# Tuning a minibinder against a NadR/Ttd14 AAA domain-containing protein

Target sequence, possibly one domain of the protein: MKIAIVGPESCGKSTLAQDLSAALNAPWVAEYVREYFAQKGTNDYQLSDIIAIAQGQLAAEAAHNAPLLICDTTALVCKIWAQVRYGHCPDALTALYHPQDYALHLLTRPDLPWEPDPLRENPNDRDYLFDLYEADLKASGANYVVVAGARKRRLAIAMEEVLELRKKSND

Starting binder, 68 residues: DIIDMFAAFAALFKDADDDEEDLRVYKKQAKELMDELRSNKGGDEEDALELAKQLRFLYEFWNEDDEQ

The predicted pose of the binder on its target:
């Protein structure tokens, strides 16, 4: 079964993925986006790059054949990214996100206070992005829980939910 | 080394209070791992090593001062 960790940037997704991987002795998949732009050699991008990143992320997931897999992000991040950046998500990108392929989504809440920046127009960017993630998860009928608080609490929430799912699947 | 860590961990969690709800989740998982190690279900060294790693992680993670 696959567990997806989703949410705004800088909300502790990679930390939670690694902690949960260690606690449950399960492999984890890192974000592909870093590798993609390293190979591309520039940070310039267009919508076709977001689609390619989603495809690469799914390929990284598919390279694993384990009973439990922790996915640091998935195609949902690319879907929200396209919606925010371009005002729409093309059908090709929407078709790459299959929420029912994940037994659980762990939605990370932004914990850090907003830092003021006189040039920033939206001081609650991460809160706004969090709301977009949650709205999409609700609309698609995805199984999800919100993960918030300190690192110990985040792992406690995640570990309890995943262990409960493993118990049900063995029944 | 693994045996020493297991013995210390089993003694500590056995006596710890349930002061926090989050701590209860860690104790439950640690207890399950300890029970699996005691039952000697795997029988081989590789399985025992992986269980001990998980147990060590939970112990260190729970007892770690918050570095945030």
């Amino acid at each position: 079964m696959k567990i997806a960790i989703v949410g705004p940037e800088s909300c502790g997704k990679s930390t939670l993925a690694q902690d949960l991987s260690a606690a449950l002795n399960a492999p984890w998949v890192a974000e592909y986006v870093r590798e993609y732009f390293a190979q591309k050699g520039t940070n310039d991008y267009q919508l076709s790059d977001i689609i390619a990143i989603a495809q690469g992320q799914l390929a990284a997931e598919a390279a694993h054949n384990a009973p439990l897999l922790i996915c640091d992000t998935t195609a949902l991040v690319c879907k929200i990214w396209a919606q925010v950046r371009y005002g729409h998500c093309p059908d090709a990108l929407t078709a790459l996100y299959h929420p029912q392929d994940y037994a659980l989504h762990l939605l990370t809440r932004p914990d850090l206070p907003w830092e003021p920046d006189p040039l920033r127009e939206n001081p609650n960017d991460r809160d706004y992005l969090f709301d977009l993630y949650e709205a999409d998860l609700k609309a698609s009928g995805a199984n999800y829980v919100v993960v918030a608080g300190a690192r110990k609490r985040r792992l406690a929430i995640a570990m309890e939910e995943v262990l409960e799912l493993r118990k049900k699947s063995n029944d | 080394d693994i045996i020493d860590m297991f013995a210390a961990f089993a003694a500590l969690f056995k006596d710890a209070d349930d002061d926090e709800e989050d701590l209860r989740v860690y104790k439950k998982q640690a207890k399950e791992l300890m029970d699996e190690l005691r039952s000697n279900k795997g029988g081989d060294e590789e399985d025992a090593l992986e269980l001990a790693k998980q147990l060590r992680f939970l112990y260190e993670f729970w007892n770690e001062d918050d570095e945030q």

The site on this NadR/Ttd14 AAA domain-containing protein comprised two largely helical stretches, Asp19 to Asn25 and Ala150 to Lys167. Target Ala22, Ala23, Leu155, Ala156, Met159 and Leu163 offered a nonpolar surface bordered by charged residues, which the binder met with helices 2 and 3 and its C-terminal tail. All structures and binding effects here were inferred by computation, not observed. Mutations always refer to the binder.

## Helices 2 and 3 across the site

Trial 1 was p.Gln29Val + p.Glu64Asn. Gln29, in helix 2, lay against target Met159 and Leu163, while the backbone of Glu64, in the tail, hydrogen-bonded to target Lys152. The pair was computed to be about neutral and was not kept. Val29 touched the same residues, and Asn64 had no lasting contact.

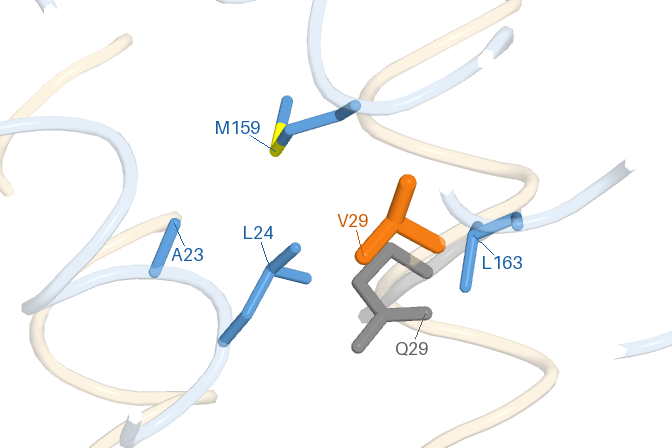
The p.Gln29Val mutation near target Met159 and Leu163, with the old side chain gray, the new one orange and target residues blue. In every panel, a dashed line is a polar contact in that particular model; a bond that most other predictions lack is treated as absent in the text.

Trial 2 combined p.Gln29Glu + p.Phe61Arg, changing that same glutamine and a helix 3 ring that rested on target Asp19, Arg151, Lys152 and Leu155. It underperformed the start by a wide margin in silico. No reliable bound arrangement emerged. Both mutations put charge beside nonpolar surface, where shedding water is costly, so either could have been responsible.

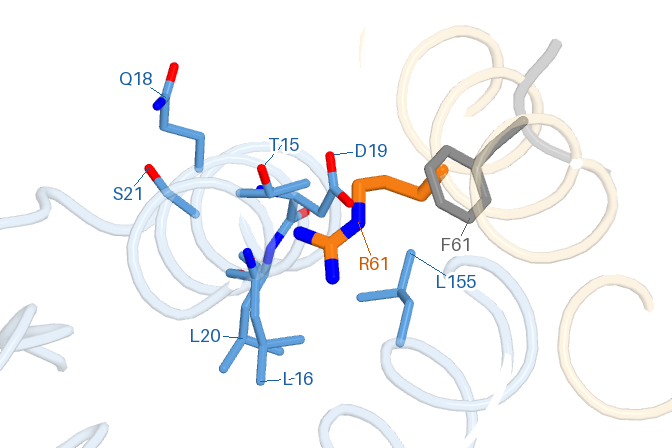
The p.Phe61Arg mutation laid onto the earlier design's pose, near target Asp19 and Leu155.

In trial 3, p.Gln29Val + p.Glu50Gln, the residue over target Met159 and Leu163 changed along with helix 3's Glu50, which hydrogen-bonded to target Asn25. This was computed to be favorable and became the best design so far. Gln50 kept the hydrogen bond and also packed against that asparagine, while Val29 kept its partners. Binder Val25 gained contact with target Met159, though binder Phe57 lost target Leu155. Valine plausibly suited the nonpolar patch, but since it also appeared in the neutral first trial, it could not simply be given the credit.

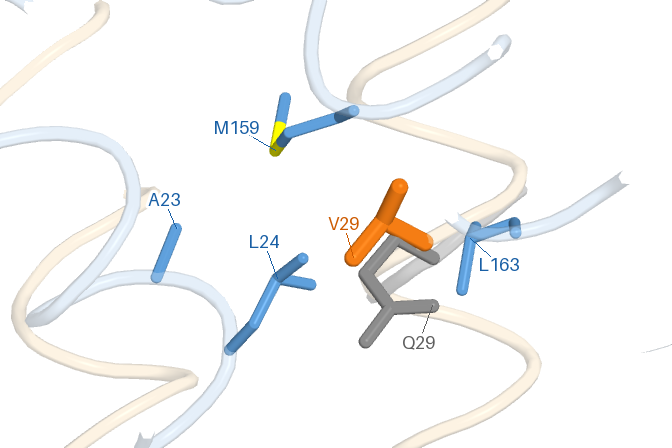
The p.Gln29Val mutation with target Ala23, Leu24, Met159 and Leu163.

Trial 4 replaced two aromatics with p.Tyr26Leu + p.Phe61Asp. Tyr26, in helix 2, hydrogen-bonded to the backbone of target Lys152 and covered target Leu155, Ala156 and Met159; Phe61 bridged target Asp19 and Leu155. The result was computed to be strongly unfavorable. The binder could not be placed with confidence. Leucine lacks tyrosine's hydroxyl, and aspartate may have been repelled by target Asp19, but the two effects were not separated.

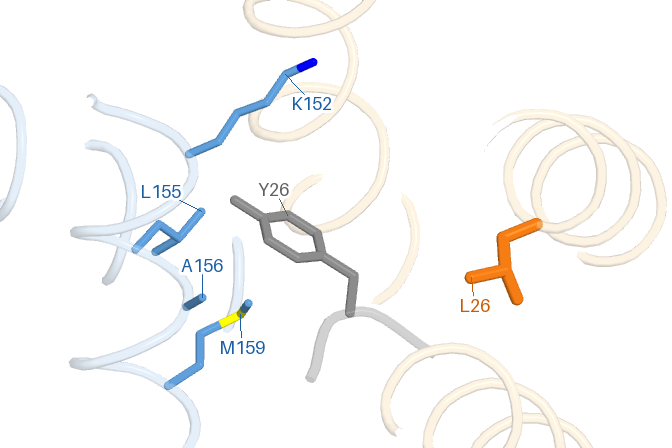
The p.Tyr26Leu mutation laid onto the earlier design's pose, with target Lys152, Leu155, Ala156 and Met159.

## The tail and the charged rim

Trial 5 altered the tail with p.Asp65Pro + p.Glu67Asn. Asp65 formed a salt bridge with target Lys152, and Glu67 had no regular partner. The variant outperformed the best design so far in silico, and both mutations were carried forward. Neither new residue held a steady contact, so the contacts did not explain the gain. Proline may have helped by restricting a flexible loop.

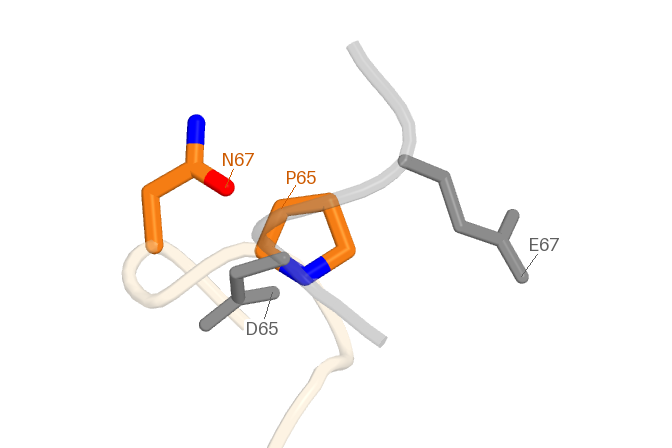
The p.Asp65Pro + p.Glu67Asn mutations, with the old binder laid onto the new pose and no target residue near enough to draw.

Trial 6 was p.Lys28Glu + p.Trp62Tyr. Lys28, in helix 2, paired with target Glu164; Trp62, in helix 3, leaned on target Lys152 and hydrogen-bonded to it through its own backbone. Predicted performance hardly moved, and neither mutation was retained. Glu28 paired with target Lys167 instead, and Tyr62 kept only the backbone bond. With both charges available on this rim, one salt bridge may have replaced another.

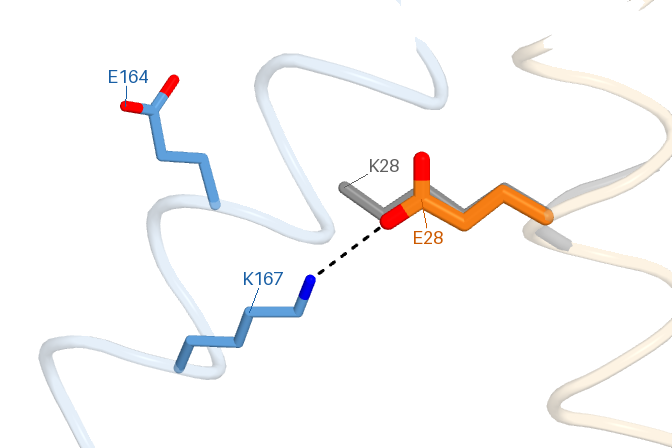
The p.Lys28Glu mutation with target Glu164 and Lys167.

Trial 7, p.Asp22Ser + p.Lys28Arg, changed two charges on helix 2. Asp22 touched target Ala156 and formed a salt bridge with target Arg153, as Lys28 did with target Glu164. The variant came out roughly level in silico and was set aside. Ser22 only grazed the target, while Arg28 preserved its bridge and reached target Leu163. Either the aspartate mattered little or the arginine compensated.

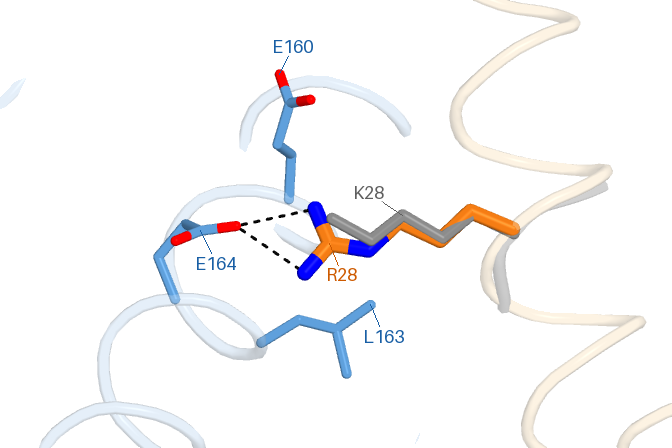
The p.Lys28Arg mutation with target Glu160, Leu163 and Glu164.

Trial 8 introduced p.Phe61Val + p.Glu64Asp. Phe61 still sat against target Asp19, Arg151, Lys152 and Leu155, whereas Glu64 now just brushed that lysine. The computed effect was about neutral, leaving the best design so far unchanged. Val61 kept the ring's partners except target Asp19, Asp64 formed a salt bridge with target Arg151, and binder Trp62 lost its backbone hydrogen bond. A smaller hydrophobic residue thus seemed tolerable at 61, at least alongside the new bridge.

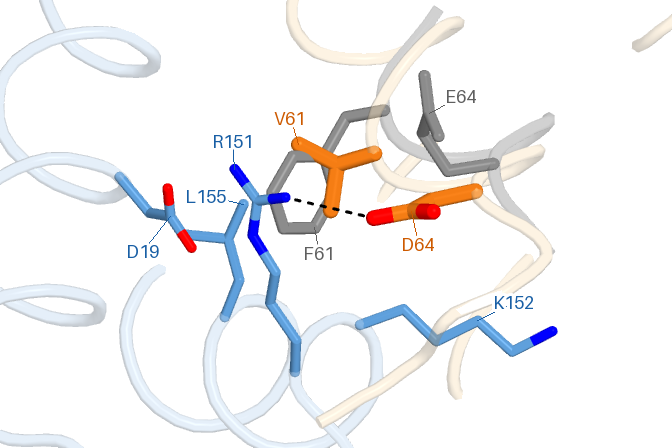
The p.Phe61Val + p.Glu64Asp mutations with target Asp19, Arg151, Lys152 and Leu155.

In trial 9, p.Ala10Leu + p.Gln68Asp replaced a helix 1 alanine with no steady target contact and the terminal glutamine, which skimmed target Ala150 and Arg151. The pair was computed to be favorable and was adopted. Asp68 formed a salt bridge with target Lys152, suggesting that an acidic end suited this basic patch. Leu10 stayed out of the interface, although a contribution through the binder's fold remained possible.

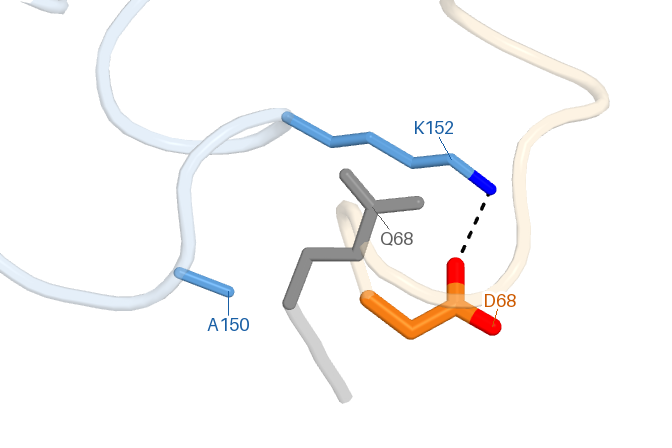
The p.Gln68Asp mutation near target Ala150 and Lys152, with the old binder laid onto the new pose.

Trial 10 was p.Lys28Arg + p.Asn67His. Lys28 touched target Leu163 and paired with target Glu164. Asn67 by now nestled against target Arg151 and Lys152, with backbone-to-backbone hydrogen bonds and a further bond to the arginine. The variant underperformed in silico. His67 lost those contacts, while Arg28 kept its bridge but approached the like charge of target Lys167. Since Arg28 had appeared in a neutral trial, the lost tail contacts were the likelier cause.

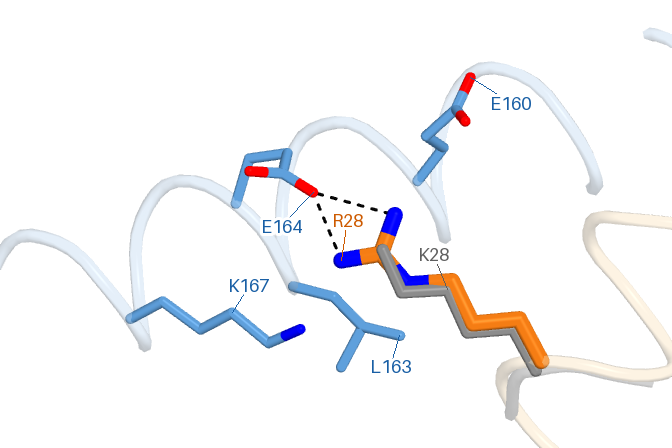
The p.Lys28Arg mutation with target Glu160, Leu163, Glu164 and Lys167.

## The face of helix 3

Trial 11 paired p.Phe57Tyr + p.Asp68Tyr. Phe57 covered target Asp19, Ala22 and Ala23, and Asp68 bridged to target Lys152. This was computed to be highly unfavorable. Tyr57 retained the packing and added a hydrogen bond to target Asp19, while Tyr68 traded the bridge for contact with target Leu112 and Ala150. Losing the charge pair or partly burying a hydroxyl may have outweighed the additions.

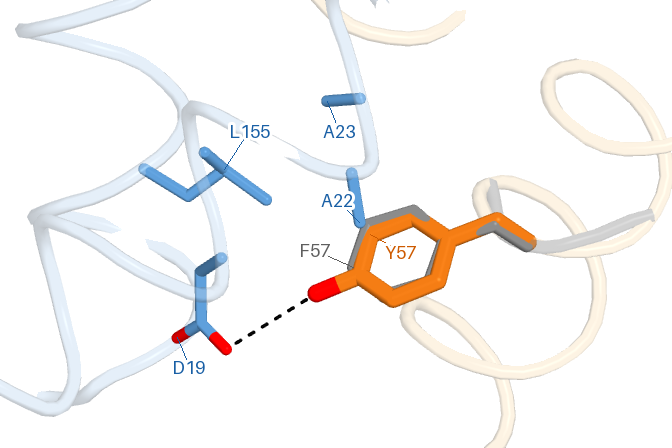
The p.Phe57Tyr mutation with target Asp19, Ala22, Ala23 and Leu155.

Trial 12, p.Val29Ile + p.Phe61Gln, changed the valine on target Met159 and Leu163 and the ring between target Asp19 and Leu155. In silico it greatly underperformed the best design so far, and its placement was uncertain. Isoleucine might have crowded its patch. However, arginine, aspartate and glutamine at 61 had all accompanied large losses while valine had not, suggesting a need for nonpolar character there.

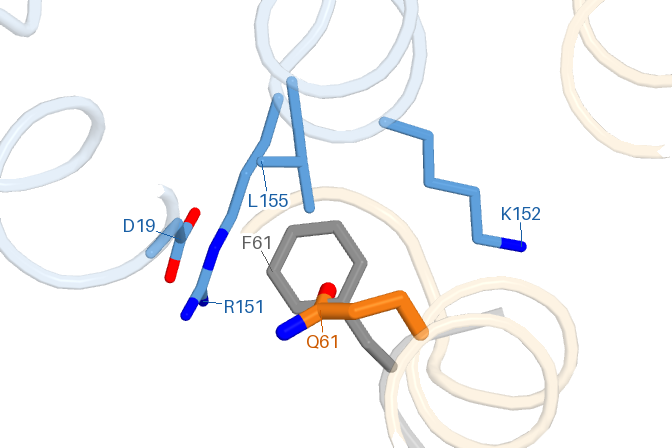
The p.Phe61Gln mutation with target Asp19, Arg151, Lys152 and Leu155.

Trial 13 brought in p.Glu32Phe + p.Gln54Tyr. Glu32, in helix 2, touched target Leu163; Gln54, in helix 3, hydrogen-bonded to the backbone of target Ala23 and lay against target Asn25. The computed effect was very unfavorable. The model gave no dependable pose to interpret. Tyrosine may have been unable to reproduce glutamine's hydrogen bond, or either ring may have been too bulky.

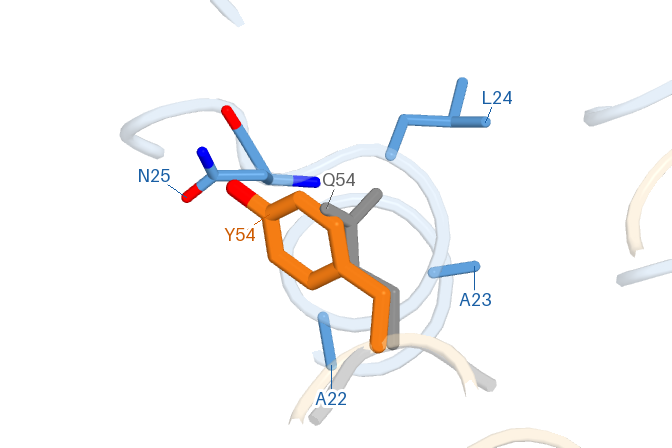
The p.Gln54Tyr mutation laid onto the earlier design's pose, beside target Ala22, Ala23, Leu24 and Asn25.

## Helix 2 and the loop before it

Trial 14 was p.Asp22Ala + p.Glu64Asn. Asp22 still paired with target Arg153 and touched target Ala156, and Glu64 made only glancing contact with target Lys152. The variant outperformed the best design so far in silico and replaced it. Binder Ala22 scarcely met the target, but binder Asp19 took over the bridge to target Arg153. The backbone of Asn64 hydrogen-bonded to target Lys152, and binder Phe57 regained target Leu155. These gains apparently outweighed binder Glu21 approaching the like-charged target Glu160. Asn64 had also featured in the neutral first trial, so any benefit from it may have depended on context.

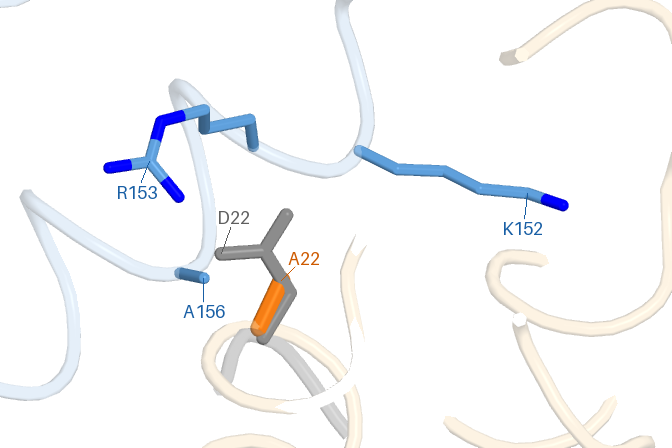
The p.Asp22Ala mutation with target Lys152, Arg153 and Ala156.

Trial 15 applied p.Glu20Asp + p.Glu32Met to helix 2, where Glu20 had no persistent target contact and Glu32 now paired with target Lys167. It was computed to be strongly unfavorable. Asp20 remained unengaged, and Met32 lay against target Leu163 and Glu164. Binder Lys28 gained a bridge to target Glu160 and binder Ala22 settled on target Arg153, but binder Asp19 lost its bridge and binder Tyr26 lost target Leu155. Removing the charge at 32 may have let the helix shift, though aspartate's weaker helix preference could also have contributed.

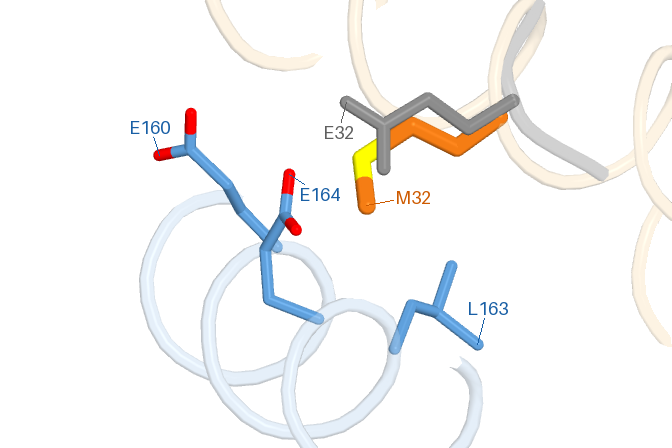
The p.Glu32Met mutation near target Glu160, Leu163 and Glu164, with the old binder laid onto the new pose.

Trial 16 combined p.Asp19Ser + p.Tyr26Asn. Binder Asp19, in the loop, paired with target Arg153, while Tyr26 spanned target Lys152, Leu155, Ala156 and Met159. The variant underperformed heavily in silico. Ser19 had no stable partner, Asn26 merely brushed target Ala156, and binder Val29 and Phe57 each lost some packing. New contacts from binder Lys28 and Gln54 apparently did not compensate. Both replacements of Tyr26 had accompanied large losses, consistent with an anchoring role, although neither was tested alone.

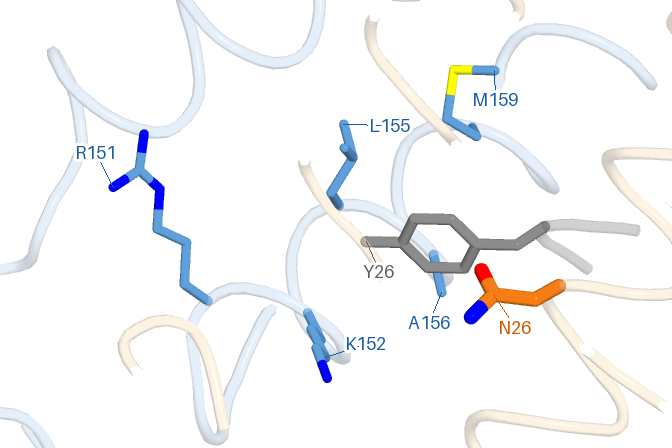
The p.Tyr26Asn mutation with target Arg151, Lys152, Leu155, Ala156 and Met159.

## The whole interface

The overall best came from trial 14 and far outperformed the start in silico, with a confidently predicted interface. It carried p.Ala10Leu + p.Asp22Ala + p.Gln29Val + p.Glu50Gln + p.Glu64Asn + p.Asp65Pro + p.Glu67Asn + p.Gln68Asp.

Final sequence: DIIDMFAAFLALFKDADDDEEALRVYKKVAKELMDELRSNKGGDEEDALQLAKQLRFLYEFWNNPDND

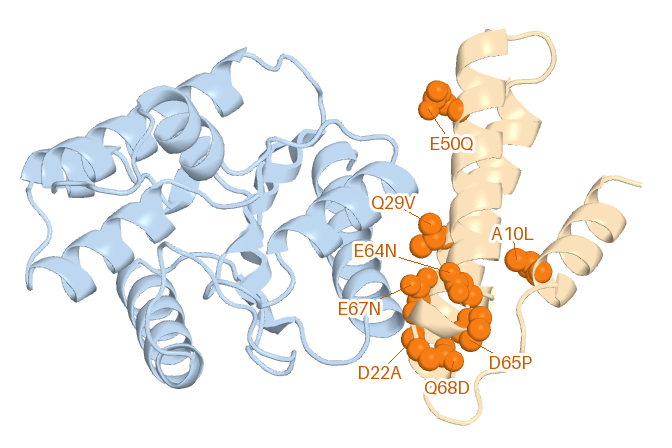
The final complex, with the target pale blue, the binder pale orange and side chains that differ from the start as orange spheres.

Because mutations came in pairs, preferences at single positions remained inferences. At the center, the predictions favored binder Tyr26 covering target Leu155, Ala156 and Met159 while bonding to the target Lys152 backbone, supported by nonpolar binder Val25, Val29 and Leu58. Along helix 3 they favored Phe57, a hydrophobic residue at 61, and glutamines at 50 and 54 facing target Asn25 and Ala23.

Around the rim, the predictions favored acidic binder residues at 19, 32 and 68, opposite target Arg153, Lys167 and Lys152 respectively, and a tail with Pro65 and with Asn67 against target Arg151 and Lys152. Binder positions 22 and 28 appeared more permissive. The changes to avoid, by these predictions, were charged or polar residues at 61, smaller ones at 26, hydrophobic ones at 32, histidine at 67, and tyrosine at 54, 57 or 68.